The surface that the binder covers on this Rrf2 family transcriptional regulator is largely helical. Tyrosine and isoleucine side chains offer nonpolar contact, while lysines, an arginine and small hydroxyl-bearing residues offer partners for salt bridges and hydrogen bonds.

Target sequence: MKFTKATNYALHTMLMLVTDSSVKPIGVQQLAEAQQVSPTYLSKILTRLVKAGMIESVSGANGGYRLSRNKDDITFLDIIHAIEGTNSLFECDFVHGSECLIQAVMREAEEKMESHLKNTKLVDLAQKQAQI

Starting binder, a 93-residue minibinder: SEEIEEIVEEIMEKYPKKVEPEQKELIKDLVDLVKQAVKDDESEERIIDFAYDIIEDFAKRKGYSKKQLKKLAKNMYDVILDLIEIFQEMKNQ

Co-folded model of the target and the binder:
Amino acid sequence: MKFTKATNYALHTMLMLVTDSSVKPIGVQQLAEAQQVSPTYLSKILTRLVKAGMIESVSGANGGYRLSRNKDDITFLDIIHAIEGTNSLFECDFVHGSECLIQAVMREAEEKMESHLKNTKLVDLAQKQAQI
Amino acid sequence: SEEIEEIVEEIMEKYPKKVEPEQKELIKDLVDLVKQAVKDDESEERIIDFAYDIIEDFAKRKGYSKKQLKKLAKNMYDVILDLIEIFQEMKNQ
Repeated sequence: MKFTKATNYALHTMLMLVTDSSVKPIGVQQLAEAQQVSPTYLSKILTRLVKAGMIESVSGANGGYRLSRNKDDITFLDIIHAIEGTNSLFECDFVHGSECLIQAVMREAEEKMESHLKNTKLVDLAQKQAQI
Repeated sequence: SEEIEEIVEEIMEKYPKKVEPEQKELIKDLVDLVKQAVKDDESEERIIDFAYDIIEDFAKRKGYSKKQLKKLAKNMYDVILDLIEIFQEMKNQ
């Protein structure tokens, strides 16, 4: 599983949306300014999050983005998959029948990391941030 | 910004047959995208993927036909690669 700055922008965007108590959507300009990133670039990341069904785009002068899923169900792994996909980073093109031992070791390590991120809820981080 | 505008003008002058004057807004968006993506060390694959999303959004706003979109995407491919090279060279200075 690859971690890029695009994933970092997606995680911070989702954290902002989860912690926001307002009923109004948040515009791309506001989200981009908070992260000091190009709004044009961020809007493409937001499109991926919309396609993954985690946020929705709201049209109009008071438009922007807001959650479309229960915030208590959003995990780090969900967000990472929306941006990076679900393909394994550790693939062996070596053809030796049914098993590659090196790939098995690397796949096991990746599964342990994925399990941790699957069990890490974004709202739990938001609660810690609110206590600061 | 002044840097983005300067590069936009350079692209407009370099590609007079592939870029129409009314497409300056598109070029600005592509320059801004590639600048950020190169700064962040994004893969060429993702840069091109996001750039084509921008091209499609522009074409929809302007009412381009399917044939016009295909031609636009083809013309912009060289522009995108040139922008990647430009910003990669600037990063190394």

Structures and outcomes here are computed rather than measured, and each change in binding reflects how a structure prediction model judges that variant's interface.

At the outset, binder helix 2 runs past target S38, T40 and Y41 and reaches K5 and Y9. Binder helix 3 lays F50 and I54 against the target helix spanning T40 to R48, with aspartates meeting target K44 and R48. Each step mutates the parent, the best design so far, and all mutations are in the binder.

According to the prediction, D32L/F50R makes the binder far worse at holding the target. In the parent, D32 on helix 2 hydrogen-bonds to target S38 and T40, and F50 packs against target Y41, K44, I45 and R48. The variant cannot be placed reliably. Leucine cannot make those hydrogen bonds, and arginine brings positive charge to a basic patch, so either could be responsible.

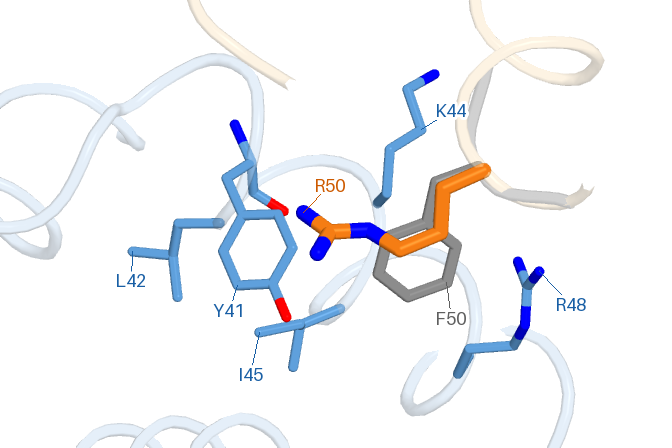
F50R laid onto the parent's pose near target Y41, K44, I45 and R48, with the old side chain gray, the new one orange and target residues blue. Throughout, dashed lines are the polar contacts of just the one model drawn; the text counts only contacts that most of the models share.

Predicted affinity improves after R46F/Y52L, both on helix 3. R46 hydrogen-bonds to target T4 and the I83 backbone and forms a salt bridge with E84; F46 gives these up and packs against target T4 and A6. Burying a ring may repay the lost polar bonds, although position 52, which has no steady target contact, could contribute indirectly. This variant becomes the parent.

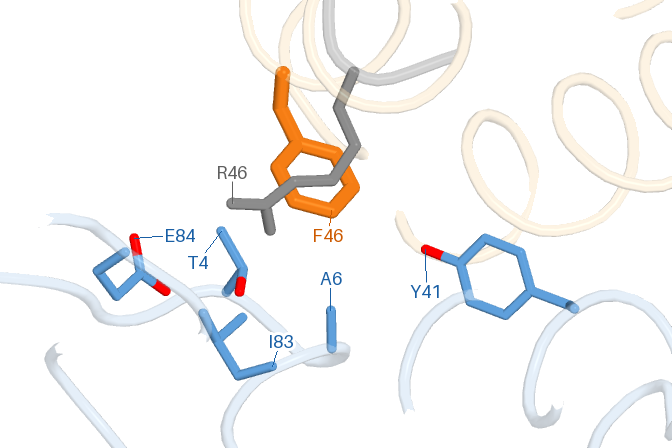
R46F beside target T4, A6, I83 and E84.

The binder with F50Q/D57A is a far weaker predicted hit than the parent. Glutamine replaces the ring lying against target K44, I45 and R48, while alanine removes a helix 3 salt bridge, here with target K51. No dependable pose emerges, and the two losses cannot be separated.

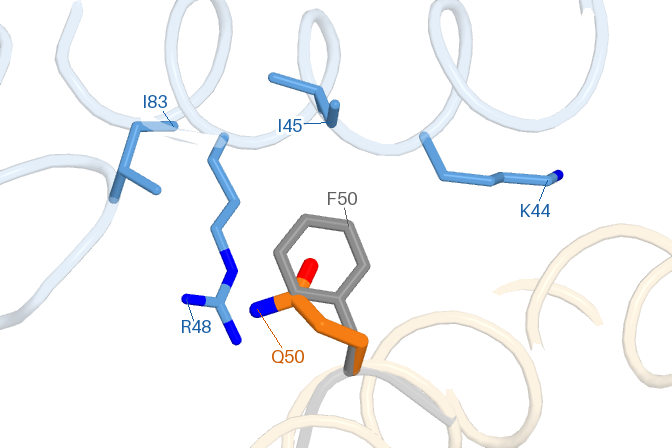
F50Q laid onto the parent's pose near target K44, I45 and R48.

The model expects Q36H/F50E to weaken the hold greatly. Binder Q36, on helix 2, rests on target V37 and Y41 and hydrogen-bonds to the S38 backbone, which histidine may not reach. Glutamate at 50 might seem suited to the basic neighbors, but it would also bury charge against target I45. The variant's position is unresolved.

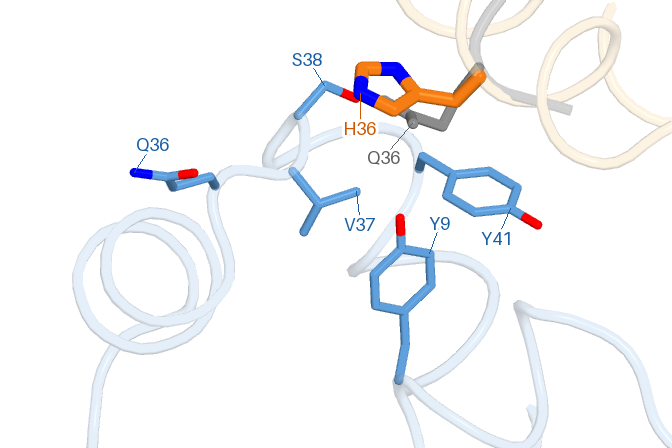
Q36H near target V37, S38 and Y41.

After F50L, computed affinity rises. The phenylalanine touches target K44, I45 and R48, whereas leucine touches Y41 and R48, and binder A37 also comes to rest on target Y41. This single mutation shows that the position need not be aromatic; a smaller hydrophobic group probably lets the helices settle better. L50 is carried forward.

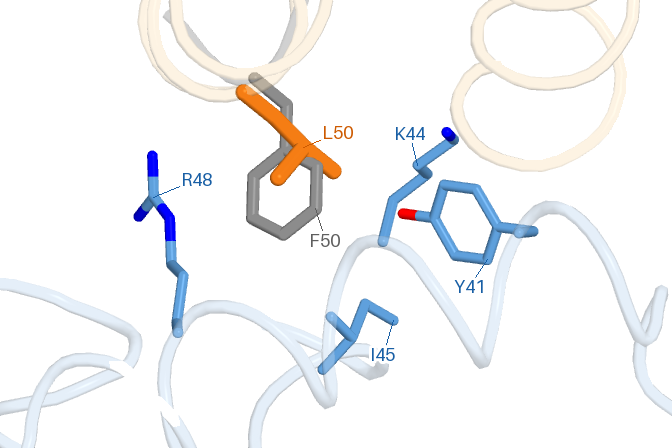
F50L among target Y41, K44, I45 and R48.

E42Q/F46Q yields a much weaker binder in the prediction, with no trustworthy placement. In the parent, E42 in the loop between helices 2 and 3 hydrogen-bonds to the backbone of target K5 and A6, and F46 covers target T4, A6 and I83. Losing either the charged acceptor or the nonpolar cover could loosen this edge.

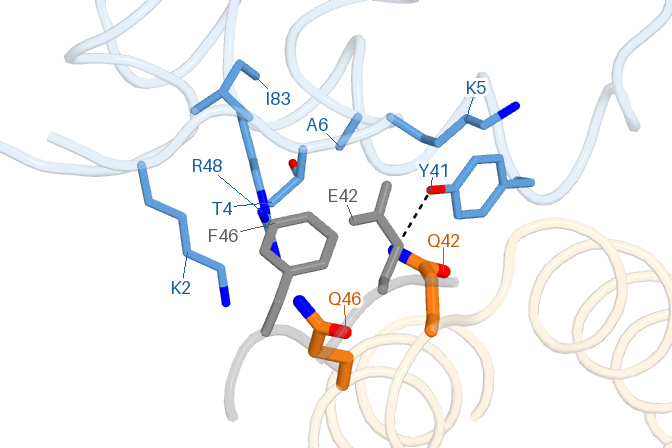
E42Q and F46Q near target T4, K5, A6 and I83.

As modelled, D40N/D49N leaves the binder far less able to hold the target. Binder D40, on helix 2, packs against target K5 and Y9 and hydrogen-bonds to Y9, while D49 on helix 3 pairs with target R48. The amides preserve size, yet the pose becomes uncertain, suggesting that charge matters at one or both positions.

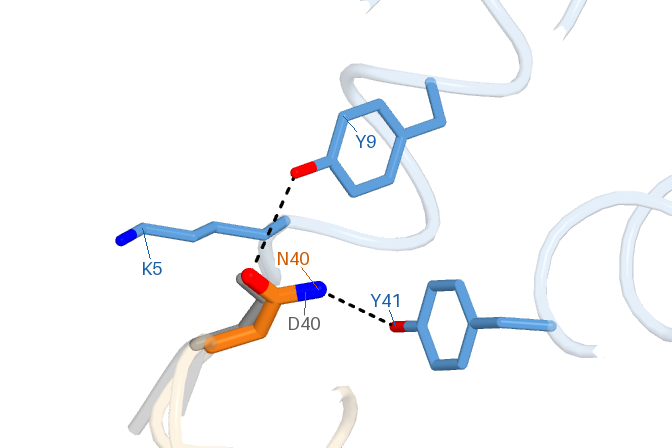
D40N beside target K5, Y9 and Y41.

Predicted affinity also falls sharply with D40W/D49W. Bulky rings replace the same carboxylates, giving up the acidic partners of target Y9 and R48 and possibly crowding the interface. Again the model finds no convincing arrangement.

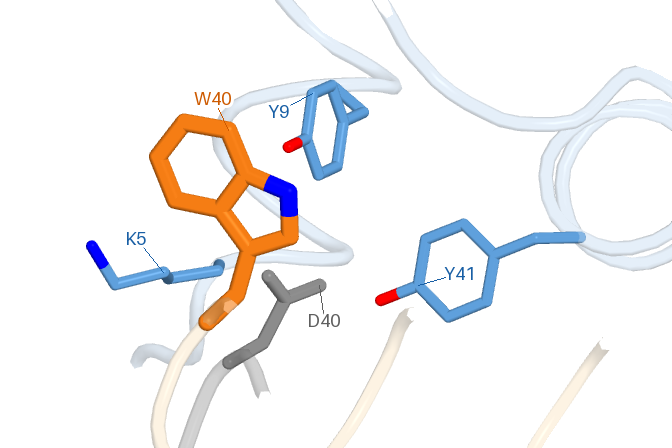
D40W beside target K5, Y9 and Y41.

The binder carrying E5L/E42D/I54L is a stronger predicted hit. The shorter D42 trades contacts with target T4, K5 and A6 for a hydrogen bond to Y41. L54 keeps the isoleucine's packing on target K44 and adds T40, while position 5 on binder helix 1 has no steady contact. Binder D32 gains a hydrogen bond to target T40, although binder D29 loses its salt bridge with K44. A closer fit around target T40 and Y41 is plausible, but no single mutation can take the credit. All three enter the parent.

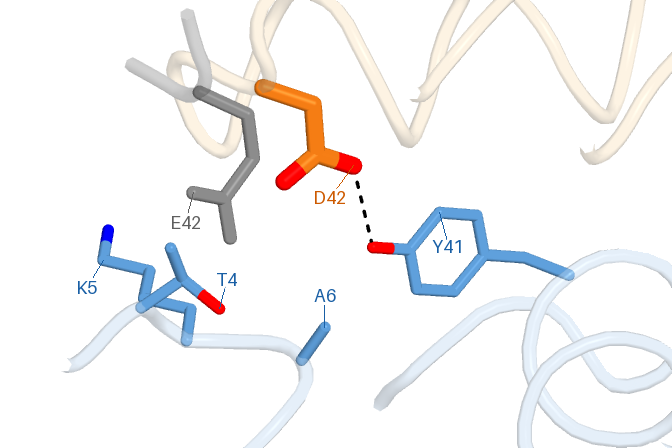
E42D near target T4, K5, A6 and Y41.

By the prediction, L50K/L54Q makes the hold far poorer. The parent's leucines together cover target T40, Y41, K44 and I45. Polar replacements, one placing a positive charge near target K44, probably spoil this hydrophobic center, and no reliable complex is obtained.

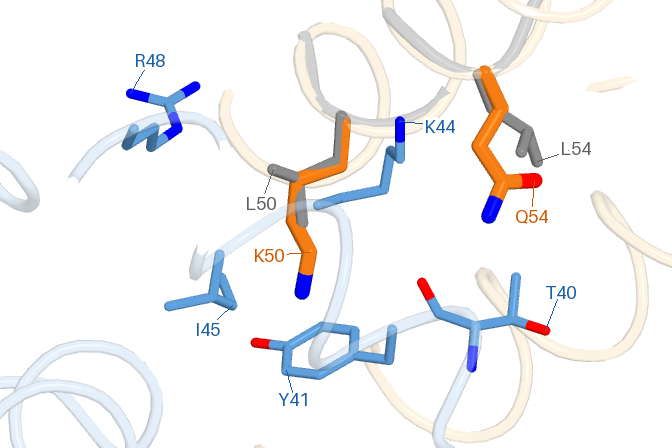
L50K and L54Q laid onto the parent's pose near target T40, Y41, K44 and I45.

Computed affinity after D40L is greatly reduced. Leucine still packs against target K5 and Y9 and even reaches Y41, but the aspartate's salt bridge with K5 and hydrogen bond to Y9 are gone. With only one residue changed, the likely lesson is that packing cannot replace the carboxylate here, consistent with the asparagine and tryptophan variants.

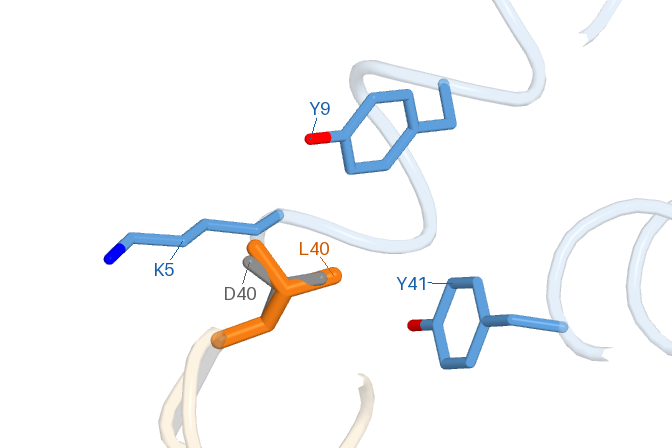
D40L beside target K5, Y9 and Y41.

D40A/D57Q gives a far weaker predicted hit, without a well-defined pose. Alanine removes the same bonds to target K5 and Y9, and glutamine cannot keep the salt bridge that D57 now makes with target K44. Since the change at 40 might suffice, the importance of D57 remains open.

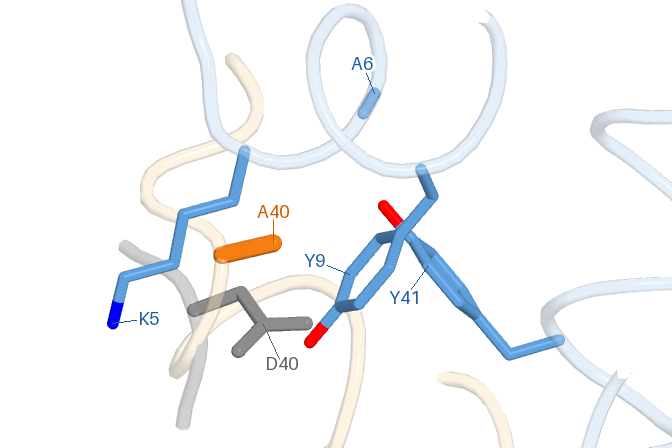
D40A near target K5, A6, Y9 and Y41.

The model rates the binder with A37G/Y77R better at holding the target. A37 on helix 2 packs against target Y41, which glycine only grazes, and position 77 on helix 4 has no steady contact either way. Binder D29 gains packing on target T40 as binder L33 leaves K44. These contacts do not readily explain the gain. Both mutations are kept.

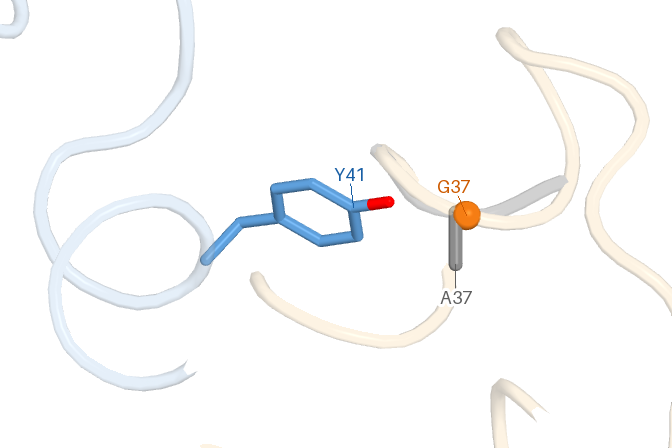
A37G beside target Y41.

Predicted affinity is essentially unchanged by L83M. Neither side chain at this helix 4 position engages the target, and the loss of binder D29's contact with target T40 has little apparent cost. The parent stays.

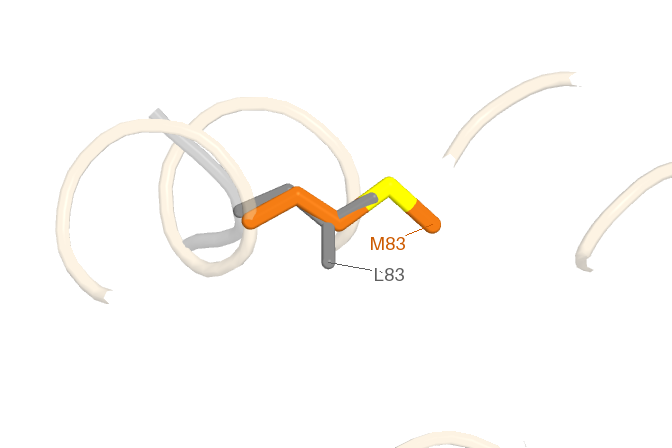
L83M, with no target residue close enough to draw.

With Q68E/M90I, the binder is a comparable predicted hit. Both positions lie on helix 4, without steady target contacts. Binder L50 picks up packing on target R48 to no clear benefit, and the mutations are not retained.

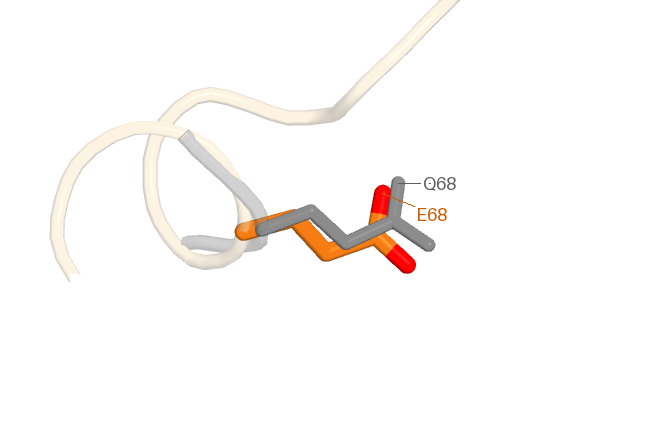
Q68E, with no target residue within drawing range.

According to the model, K28T/E56Q leaves the hold about the same. These residues belong to helices 2 and 3, but neither makes lasting contact with the target before or after, which probably explains the tolerance. The parent is unchanged.

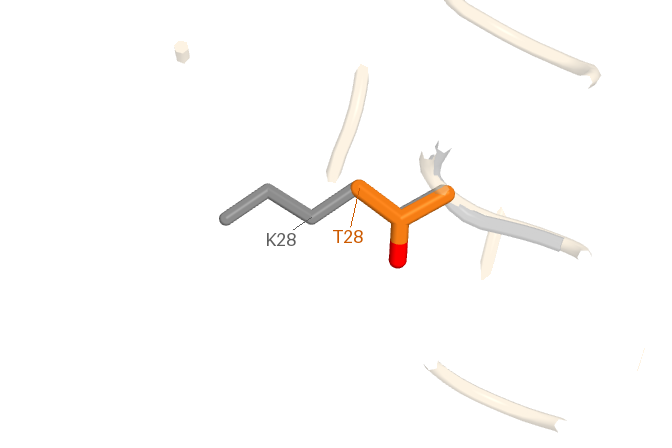
K28T, with no target residue near enough to show.

After D32H/D42S, computed affinity drops steeply. Histidine only brushes target S38 and T40, to which D32 hydrogen-bonds. S42 keeps the hydrogen bond to target Y41 but lacks the charge. Binder D40 also loses its salt bridge with target K5, and binder F46 its packing on I45. The lost bonds at 32 are a plausible cause, though the serine may share responsibility.

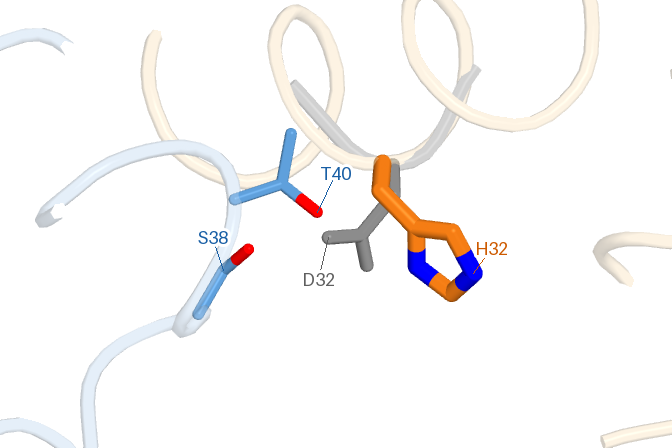
D32H beside target S38 and T40.

The best design carries E5L/A37G/E42D/R46F/F50L/Y52L/I54L/Y77R. It is predicted to bind far better than the starting binder, with a confidently modelled interface.

Final sequence: SEEILEIVEEIMEKYPKKVEPEQKELIKDLVDLVKQGVKDDDSEEFIIDLALDLIEDFAKRKGYSKKQLKKLAKNMRDVILDLIEIFQEMKNQ

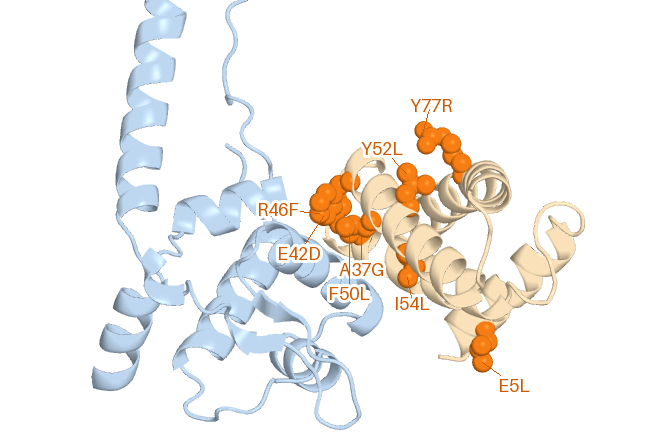
The final complex, with the target pale blue, the binder pale orange and side chains that differ from the start as orange spheres.

For this target, the predictions favor a hydrophobic center on binder helix 3. L50 covers target Y41, K44 and I45, L54 lies on T40 and K44, and F46 finally settles against A6, I45 and R48. Leucine outperforms phenylalanine at 50, while the residues at 46 and 54 arrive with other mutations and are less firmly established.

Around that center, the favored side chains are mostly acidic. Binder D40, bonded to target K5 and Y9, has the most direct support. Binder D32 hydrogen-bonds to target S38 and T40, Q36 to the S38 backbone and D42 to Y41, while binder D53 and D57 pair with target K44, and D53 also with K51.

The predictions argue against polar or charged residues at binder position 50 and against giving up the carboxylate at 40, even for extra packing. Polar replacements for F46 or L54 and removal of the other interface acids also look risky, though that evidence comes only from combined mutations.